# A minibinder against a type I restriction modification specificity domain

A tryptophan sits where the strand and helical parts of this binding site meet, with phenylalanines nearby and an acidic patch to one side. The target is a type I restriction modification DNA specificity domain-containing protein from Pseudomonadota. All structures and outcomes here are computed, by predicting each complex and assessing its interface, and none is measured.

Target sequence: MQEKAKEPEIRFAGFTGAWEQRELGEISEIKTGPFGSSLHASDYVADGVPIITTEHFKFGSIEKNKYLIPMVSDTDHSRLIAYSLKTGDIVFSRVGSVDINALVEPESDGWLFSGRVLRVRSSEKYDSGFLHNLLETDDVRNDIRNRAVGQTMPSINTQILSATELTIPSSKREQQRIGNFFKG

Starting binder: MTPLEEFKEKLKKLQEKYPGKIYASVKHDEGKKVYTVDMSLAEDVSKKGKKELFNIFISFMRKLVQ

Here is the predicted structure of the unmutated complex.
């Protein structure tokens, strides 16, 4: 036994077992959007696939009206497919409001994210709704802000975001119970 | 002040801020130092109110794991 299992003193009924400390990078893949030379404003089209940046984060969600977002051609979308979002992804701003994030919902599935965005994709063992709520807590947001580089225009990268320490129920079922209750 | 008392105090202050919107009961889990909480929210509680409640809830969960 490496360490004692630790249980919270207060929890929802029907759950037992330890909560575990994990770094965000241990439970997820974190990816920066494409380099600036990969896509230019002149490549945008009037109707296509949206590519989001930080200004499209709306109170923990992504702007749902694609016509308010720059769009790329099907050709550019195919070329940049590695930067497509999936439902359950969590996106962060790399610069500025680096502690602000948004959950990718079905409406934004398949859209692209820009180089100003970091995409967090948790493994199937973890509930993304719970993780999104956890990442929006004051303690976690403060930790991210305190580790950001720069005072006037703070920035983070994959390494900084990966090192974010989280305390998480061992059971995905408990994560889901909590995440569903606080779904906003 | 115990963690449970601190939780109840913070919860009470939040309930006063959002009157009639946050309902909770805490029960002692027999034979353990674990308390179970049963919570419900009014349908019209704001996203901000939910986040404030979550901050209280998870902060005590995280503390007790330590």
């Amino acid at each position: 036994m490496q360490e004692k299992a630790k249980e919270p003193e207060i929890r929802f009924a029907g759950f037992t077992g330890a909560w575990e400390q994990r770094e965000l990078g241990e439970i997820s893949e974190i990816k920066t959007g494409p380099f600036g030379s990969s896509l230019h404003a002149s490549d945008y089209v009037a109707d296509g696939v949206p590519i989001i940046t930080t200004e499209h984060f709306k109170f923990g969600s992504i702007e749902k009206n694609k016509y308010l977002i720059p769009m790329v051609s099907d050709t550019d979308h195919s070329r940049l497919i590695a930067y497509s979002l999936k439902t359950g992804d969590i996106v962060f701003s790399r610069v500025g409001s680096v502690d602000i994030n948004a959950l990718v919902e079905p409406e934004s599935d398949g859209w692209l994210f820009s180089g100003r965005v970091l995409r967090v994709r948790s493994s199937e063992k973890y509930d993304s709704g719970f993780l999104h709520n956890l990442l929006e807590t004051d303690d976690v947001r403060n930790d991210i802000r305190n580790r950001a580089v720069g005072q006037t225009m703070p920035s983070i990268n994959t390494q900084i975001l990966s090192a974010t320490e989280l305390t998480i129920p061992s059971s995905k079922r408990e994560q889901q119970r909590i995440g569903n209750f606080f779904k906003g | 002040m115990t963690p449970l008392e601190e939780f109840k105090e913070k919860l009470k202050k939040l309930q006063e801020k959002y009157p009639g919107k946050i309902y909770a009961s805490v029960k002692h889990d027999e034979g353990k130092k674990v308390y179970t909480v049963d919570m419900s929210l009014a349908e019209d509680v704001s996203k901000k109110g939910k986040k404030e409640l979550f901050n209280i809830f998870i902060s005590f969960m995280r503390k007790l794991v330590q």

The binder has 66 residues. At the start, its second strand pairs with target Glu9 and Arg11, while its second helix lays Phe54, Phe57, Ile58 and Met61 across a surface that includes target Phe12, Trp19, Phe130 and Phe182. Each round mutates the parent sequence, meaning the best design so far. Target residues are labelled as such, and all others are the binder's.

## The strand edge and the aromatic patch

Round 1, Tyr35Lys + Phe57Lys, makes the design much less likely to bind, by the model. In the parent, Tyr35 makes backbone hydrogen bonds with target Glu9 and Arg11, and Phe57 nestles among target Phe12, Ile178 and Phe182. The mutant cannot be placed reliably. Burying a charge at 57 is a plausible cause, though the two mutations are not separated.

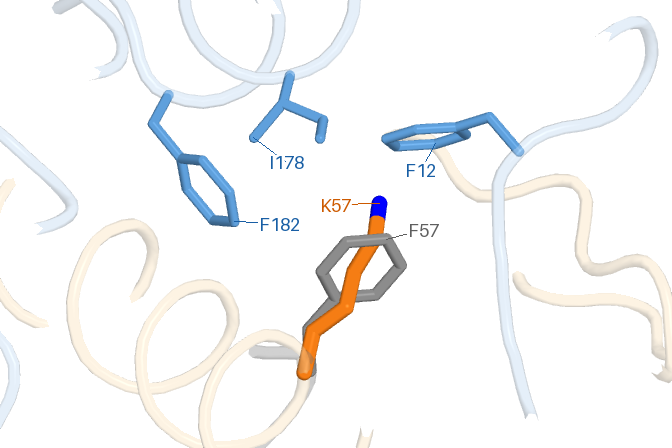
Phe57Lys beside target Phe12, Ile178 and Phe182, with the old side chain gray, the new one orange and target residues blue. Throughout, dashed lines are the polar contacts of just the one model drawn; the text follows the consensus of the predictions, so the two can differ.

Round 2 tries Lys51Met + Leu53Lys, and predicted binding becomes far less likely. In the parent's second helix, Lys51 forms a salt bridge with target Glu136 and Leu53 rests against target Phe182. The mutant finds no dependable binding position, perhaps because it removes a paired charge and adds one beside an aromatic ring.

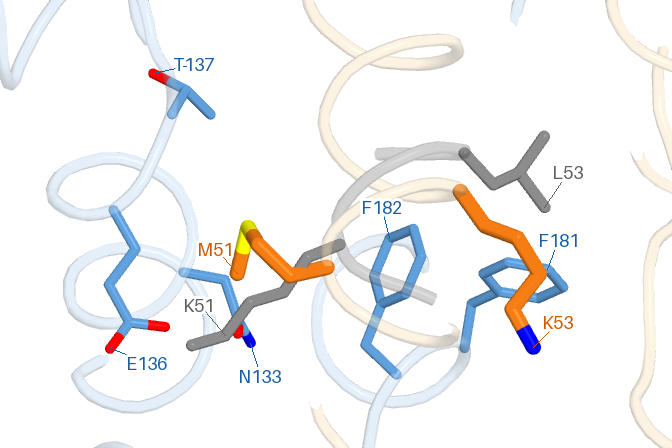
Lys51Met + Leu53Lys with target Glu136, Phe181 and Phe182.

With Gln15Gly + Tyr23Phe in round 3, the design is more likely to bind, by the model, and becomes the parent sequence. Neither position, in the first helix and first strand respectively, touches the target consistently before or after, so their contacts do not explain the gain. The binder shifts: Met39 reaches target Phe182, Phe57 reaches target Trp19, and Arg62 hydrogen-bonds to the backbone of target Glu165. Leu4 and Phe7 leave target Ile10.

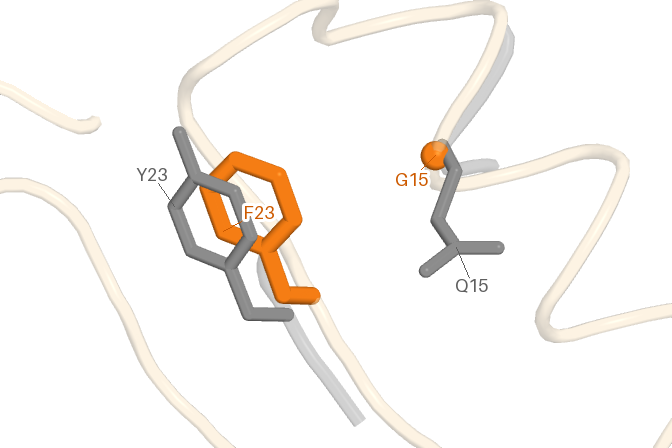
Gln15Gly + Tyr23Phe, with the old binder laid onto the new pose and no target residue close enough to draw.

## The acidic patch and the binder's loops

Round 4 introduces Ser59Thr + Arg62Val, which the model finds less likely to bind, so the parent stays. In the second helix, Ser59 hydrogen-bonds to target Asp139, which threonine only grazes. Valine at 62 still meets target Thr167 but loses target Asp139 and the backbone bond to target Glu165. A short nonpolar side chain probably cannot replace arginine's reach and hydrogen bond donors.

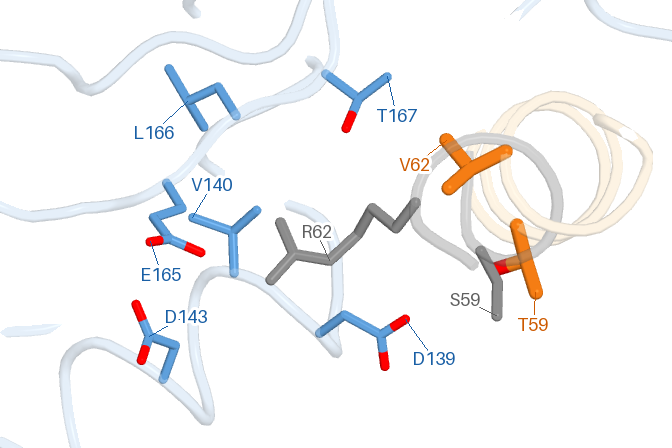
Ser59Thr + Arg62Val with target Asp139, Glu165 and Thr167.

In round 5, Val34Arg + Asn55Asp leaves binding much less likely in the prediction. Loop residue Val34 has no lasting contact, whereas arginine forms a salt bridge with target Glu7 and bonds to the backbone of target Phe15, but lies near positive target Arg11. Asp55 loses asparagine's backbone bond to target Asp138 and sets a negative charge beside it. Repulsion at either site may outweigh the new bonds.

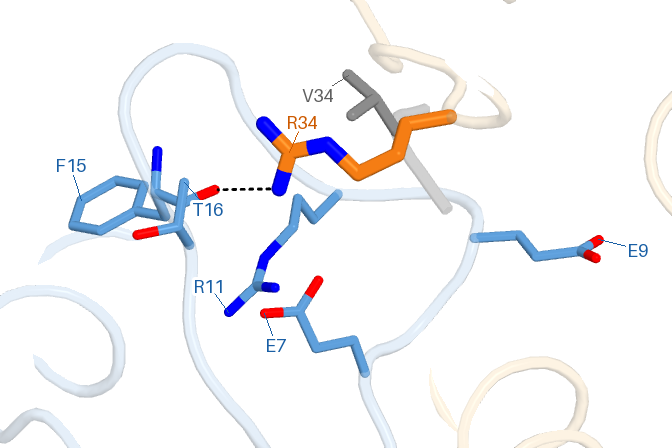
Val34Arg near target Glu7, Arg11 and Phe15, with the old binder laid onto the new pose.

Round 6 brings Phe54Met + Asn55Thr, and the model rates binding far less likely. Phe54 spans target Phe130, Asn133, Leu134, Thr137 and Phe182, while methionine reaches only target Asn133, Glu136 and Phe182. Thr55 stays against target Asp138 without the backbone hydrogen bond. Either loss could contribute.

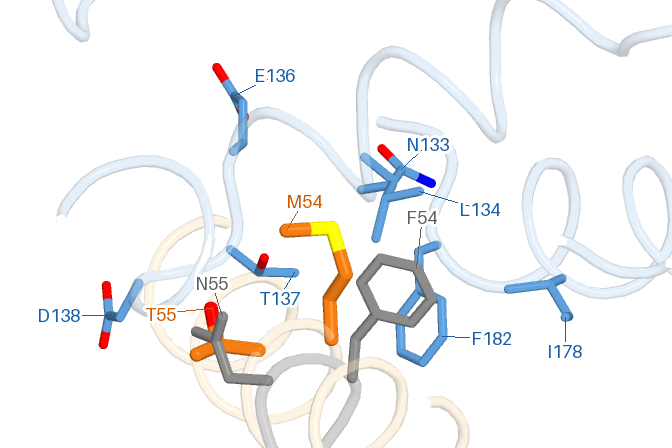
Phe54Met + Asn55Thr with target Asn133, Thr137, Asp138 and Phe182.

Val34Asn + Gln66Asn, in round 7, is about as likely to bind as the parent, by the model, and is not kept. Asn34 gains a hydrogen bond to the backbone of target Pro8, and the terminal residue moves from brushing target Gln21 to brushing target Lys4, Ala5 and Lys6. Losses elsewhere, including Phe57 against target Trp19, may offset the gain.

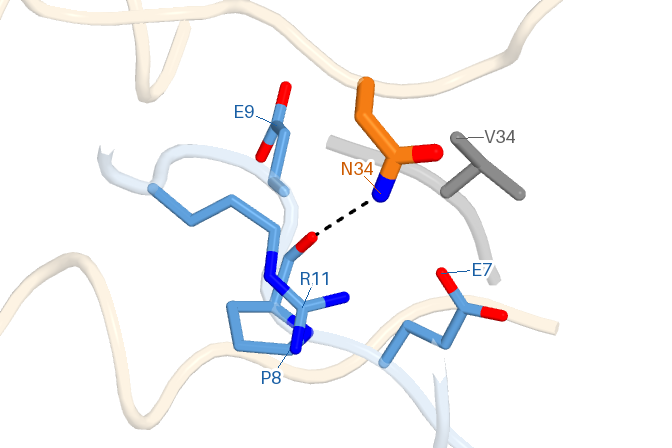
Val34Asn with target Glu7, Pro8, Glu9 and Arg11.

## The second strand and the face of the second helix

Round 8 tests Thr36Tyr + Val37Asp, and computed binding is much less likely. Unlike threonine, Tyr36 lies against target Ile10 and Phe12 and pairs its backbone with target Arg11 and Ala13. Asp37, however, exchanges valine's contact with target Phe12 for a hydrogen bond to target Arg177. Met39 and Leu41 lose target Phe182 and Phe181 respectively, suggesting that the new arrangement costs hydrophobic burial.

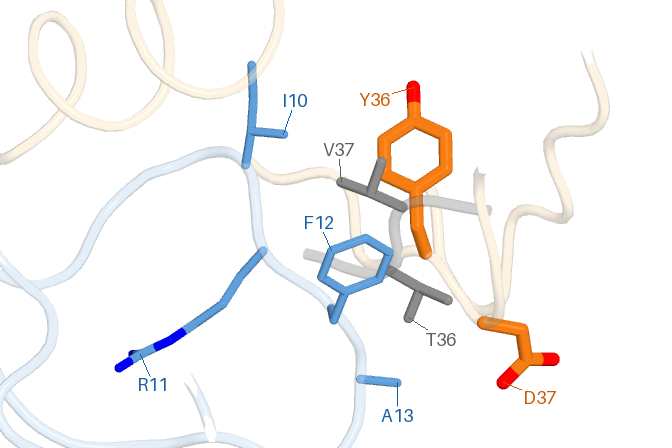
Thr36Tyr + Val37Asp along target Ile10 to Ala13, with the old binder laid onto the new pose.

After Phe54His + Phe57Leu in round 9, the design is far less likely to bind, by the model. His54 bonds to the backbone of target Asn133 but gives up target Phe130 and Leu134. Leu57 keeps target Phe12 and trades target Trp19 for target Phe182. Shrinking both side chains, and making one polar, may leave this oily surface poorly covered.

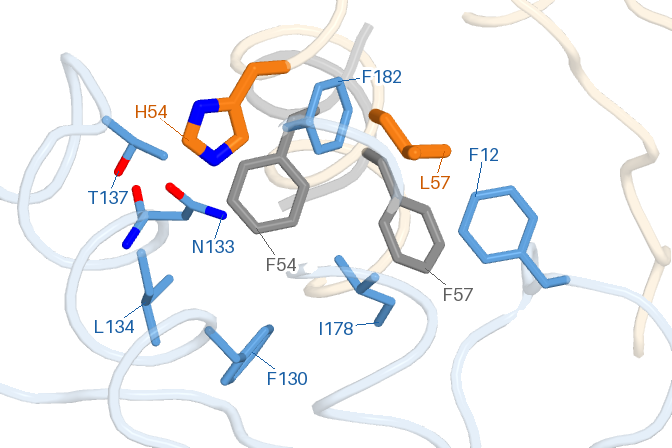
Phe54His + Phe57Leu with target Phe12, Phe130, Asn133 and Phe182.

Round 10, Leu53Glu + Arg62Met, also makes predicted binding much less likely. No reliable complex emerges. Glutamate puts a charge where leucine meets target Phe182, and methionine cannot supply arginine's hydrogen bond to the backbone of target Glu165. Together with round 2, this suggests that charge suits position 53 poorly, although neither round isolates it.

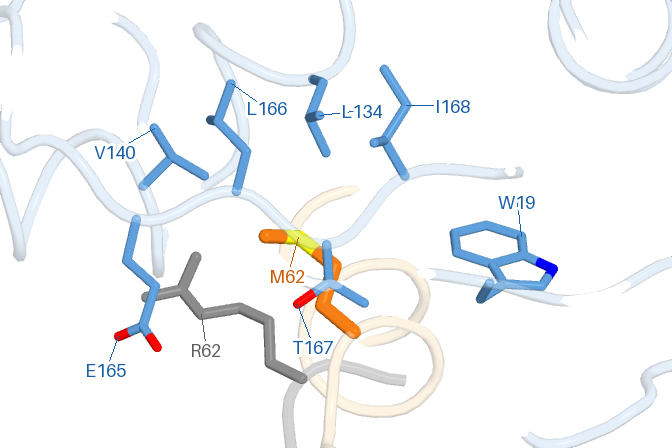
Arg62Met near target Glu165 and Thr167, with the variant laid onto the earlier design's pose.

In round 11, Val65Leu + Gln66Val is less likely to bind, according to the model. Val65, in the binder's tail, sits against target Trp19, Glu20, Gln21 and Thr167, while leucine moves to target Lys6, Glu7 and Pro8. Val66 replaces a faint touch on target Gln21 with backbone pairing to target Glu7. The tail's new position seems not to repay leaving the tryptophan.

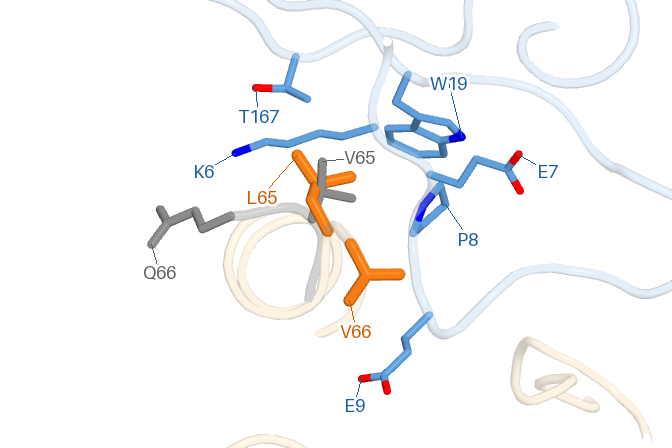
Val65Leu + Gln66Val with target Glu7, Pro8 and Trp19, the old binder laid onto the new pose.

Round 12 makes Val37Thr + Leu53Phe, and the modelled likelihood of binding falls sharply. Thr37 keeps target Phe12 and adds target Ile10 and backbone pairing with target Arg11. Phe53 keeps target Phe182 and adds target Phe181. These gains do not explain the result, but the accompanying shift might, as it separates Met39, Phe57 and Arg62 from target Phe182, Trp19 and Asp139 respectively.

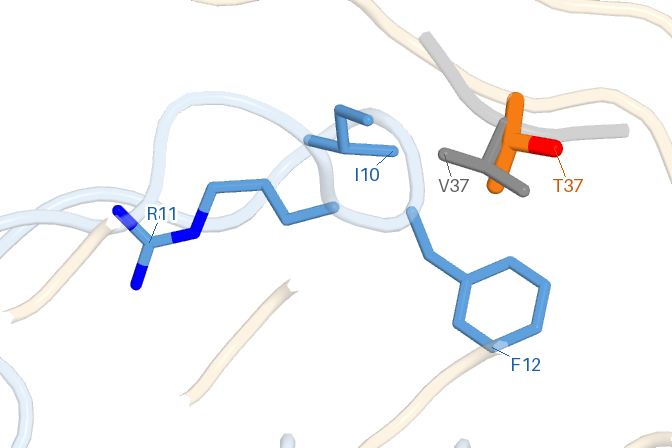
Val37Thr beside target Ile10, Arg11 and Phe12, with the old binder laid onto the new pose.

Asn55Tyr + Phe57Trp follows in round 13 and is much less likely to bind, by the model. Tyr55 hydrogen-bonds to target Asp139 in place of the backbone of target Asp138. Trp57 spreads over target Ile10, Arg11, Phe12 and Phe182 but misses target Trp19. The larger rings may unseat the helix, since Arg62 also loses its hold on target Asp139 and Glu165.

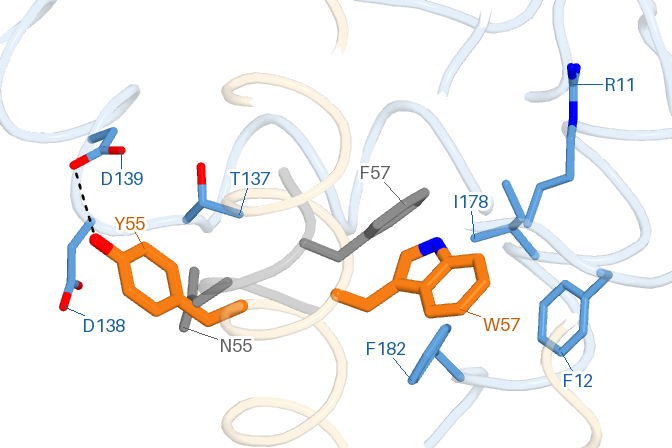
Asn55Tyr + Phe57Trp with target Phe12, Asp138, Asp139 and Phe182.

## Around the tryptophan and the polar rim

Round 14 pairs Thr36Arg + Val65Ile, leaving predicted binding far less likely. Strand position 36 goes from no lasting contact to a glancing one with target Arg11. Ile65 leaves valine's site around target Trp19 and Thr167 for target Lys6. As with leucine, the extra bulk may not fit there, though Arg36 could share the cost.

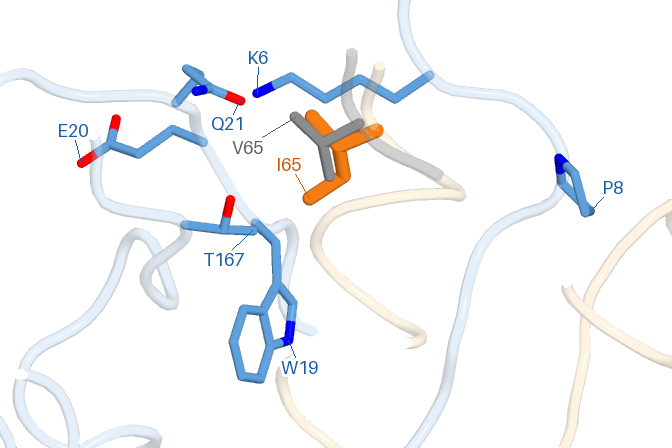
Val65Ile with target Lys6, Trp19, Gln21 and Thr167.

For Lys50Gly + Ile58Tyr in round 15, the model again finds binding much less likely. Glycine loses lysine's hydrogen bond to the backbone of target Lys183 and may loosen the second helix. Tyr58 retains isoleucine's contacts with target Trp19, Leu134 and Thr137 and bonds to the backbone of target Thr167, while Arg62 loses its bond to target Glu165. Crowding by the ring is another possible cause.

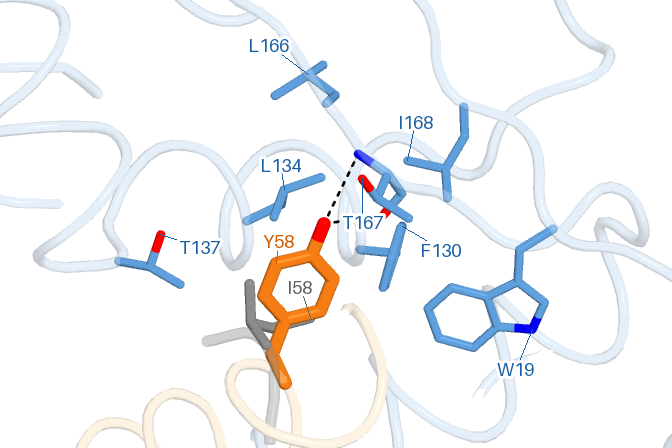
Ile58Tyr among target Trp19, Leu134, Thr137 and Thr167.

Round 16, Met39Val + Phe54Arg, leaves the modelled likelihood of binding about unchanged, and the parent stays. On the second strand, Val39 keeps target Phe181 and swaps target Phe182 for target Phe12. Arg54 loses target Phe130, Leu134 and Thr137 but still touches target Phe182, hydrogen-bonds to target Asn133 and forms a salt bridge with target Glu136. These polar bonds may make up for the missing ring, unless Val39 is compensating.

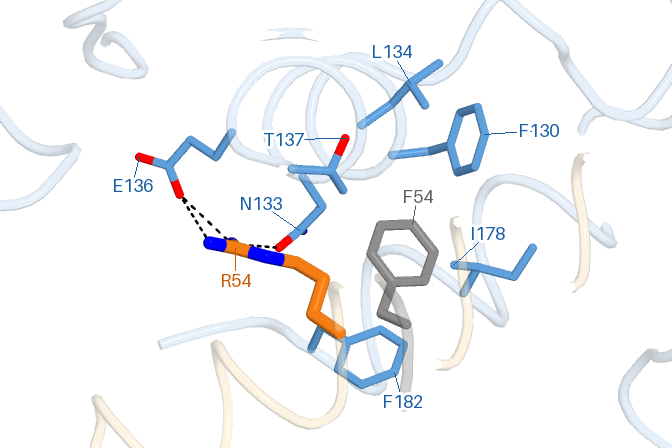
Phe54Arg with target Phe130, Asn133, Glu136 and Phe182.

Round 17 tries Ser40Ala + Leu64Ile, which is more likely to bind, by the model, and becomes the parent sequence. Ser40, on the second strand, only skims target Phe181, whereas alanine settles against target Pro8, a reasonable nonpolar partner for a methyl group. Helix position 64 has no persistent contact before or after, and Val65 loses target Gln21. The alanine offers the visible explanation, but Ile64 could act indirectly.

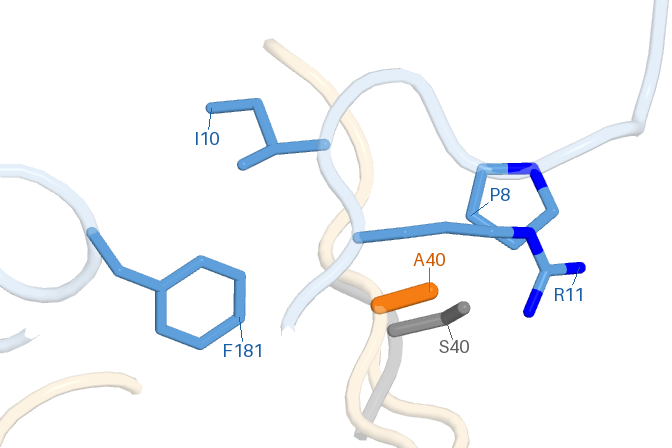
Ser40Ala with target Pro8, Ile10, Arg11 and Phe181.

With Ser59Val + Arg62Glu in round 18, binding is predicted to be far less likely than for the new parent. Val59 cannot make serine's hydrogen bond to target Asp139. Glu62 touches target Thr167 but loses arginine's salt bridge with target Asp139 and its backbone bond to target Glu165. As in round 4, this acidic edge appears to prefer hydrogen bond donors and a positive charge.

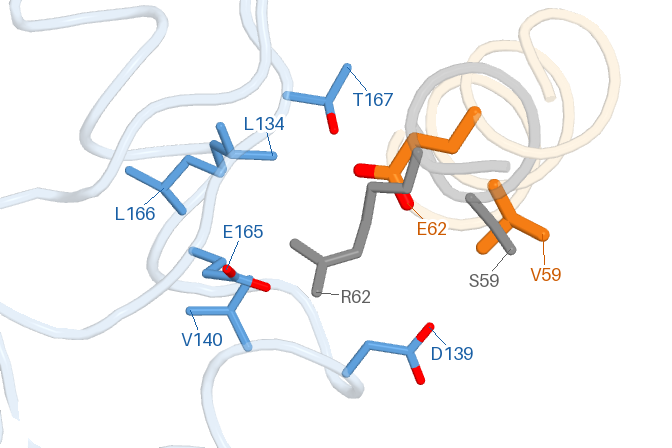
Ser59Val + Arg62Glu with target Asp139, Glu165 and Thr167.

## The whole interface

The best design carries Gln15Gly + Tyr23Phe + Ser40Ala + Leu64Ile. By the model, it is much more likely to bind than the starting binder, and its interface is predicted with confidence.

Final binder: MTPLEEFKEKLKKLGEKYPGKIFASVKHDEGKKVYTVDMALAEDVSKKGKKELFNIFISFMRKIVQ

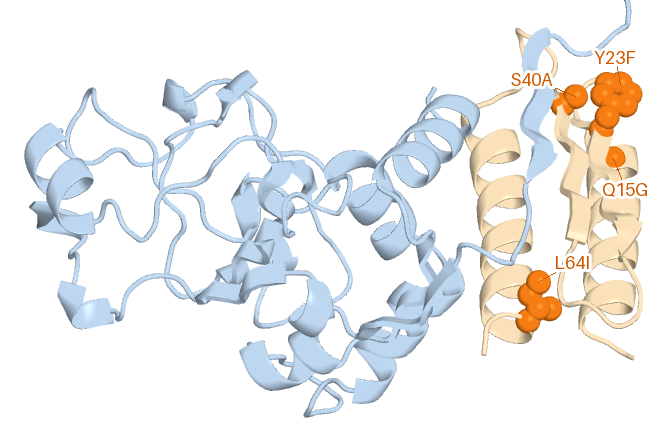
The final complex, with the target pale blue, the binder pale orange and side chains that differ from the start as orange spheres.

The predictions favor a binder that pairs a strand with the target and lays a helix across its aromatic surface. In the final design, the backbones of Val37, Met39 and Leu41 bond to the stretch from target Glu9 to target Gly14, and Asp38 forms a salt bridge with target Arg11. Nonpolar side chains at 39 and 41 cover target Phe181, while Phe23 and the small Ala40 meet target Pro8.

On the helix and tail, the favored pattern is Leu53 against target Phe182, with Phe57, Ile58, Met61 and a compact Val65 around target Trp19. Position 54 suits phenylalanine, although arginine is tolerated alongside Val39. The rim calls for hydrogen bond donors: Lys50 and Asn55 for the backbones of target Lys183 and Asp138, and Ser59 and a positive Arg62 for target Asp139.

Because mutations come in pairs, these preferences are inferences. The predictions argue against charge at 37, 53 or 57, acidic residues facing the acidic patch, and extra bulk at 53, 57, 58 or 65. They favor keeping the helix seated on target Trp19 and Asp139 over adding local contacts that move it.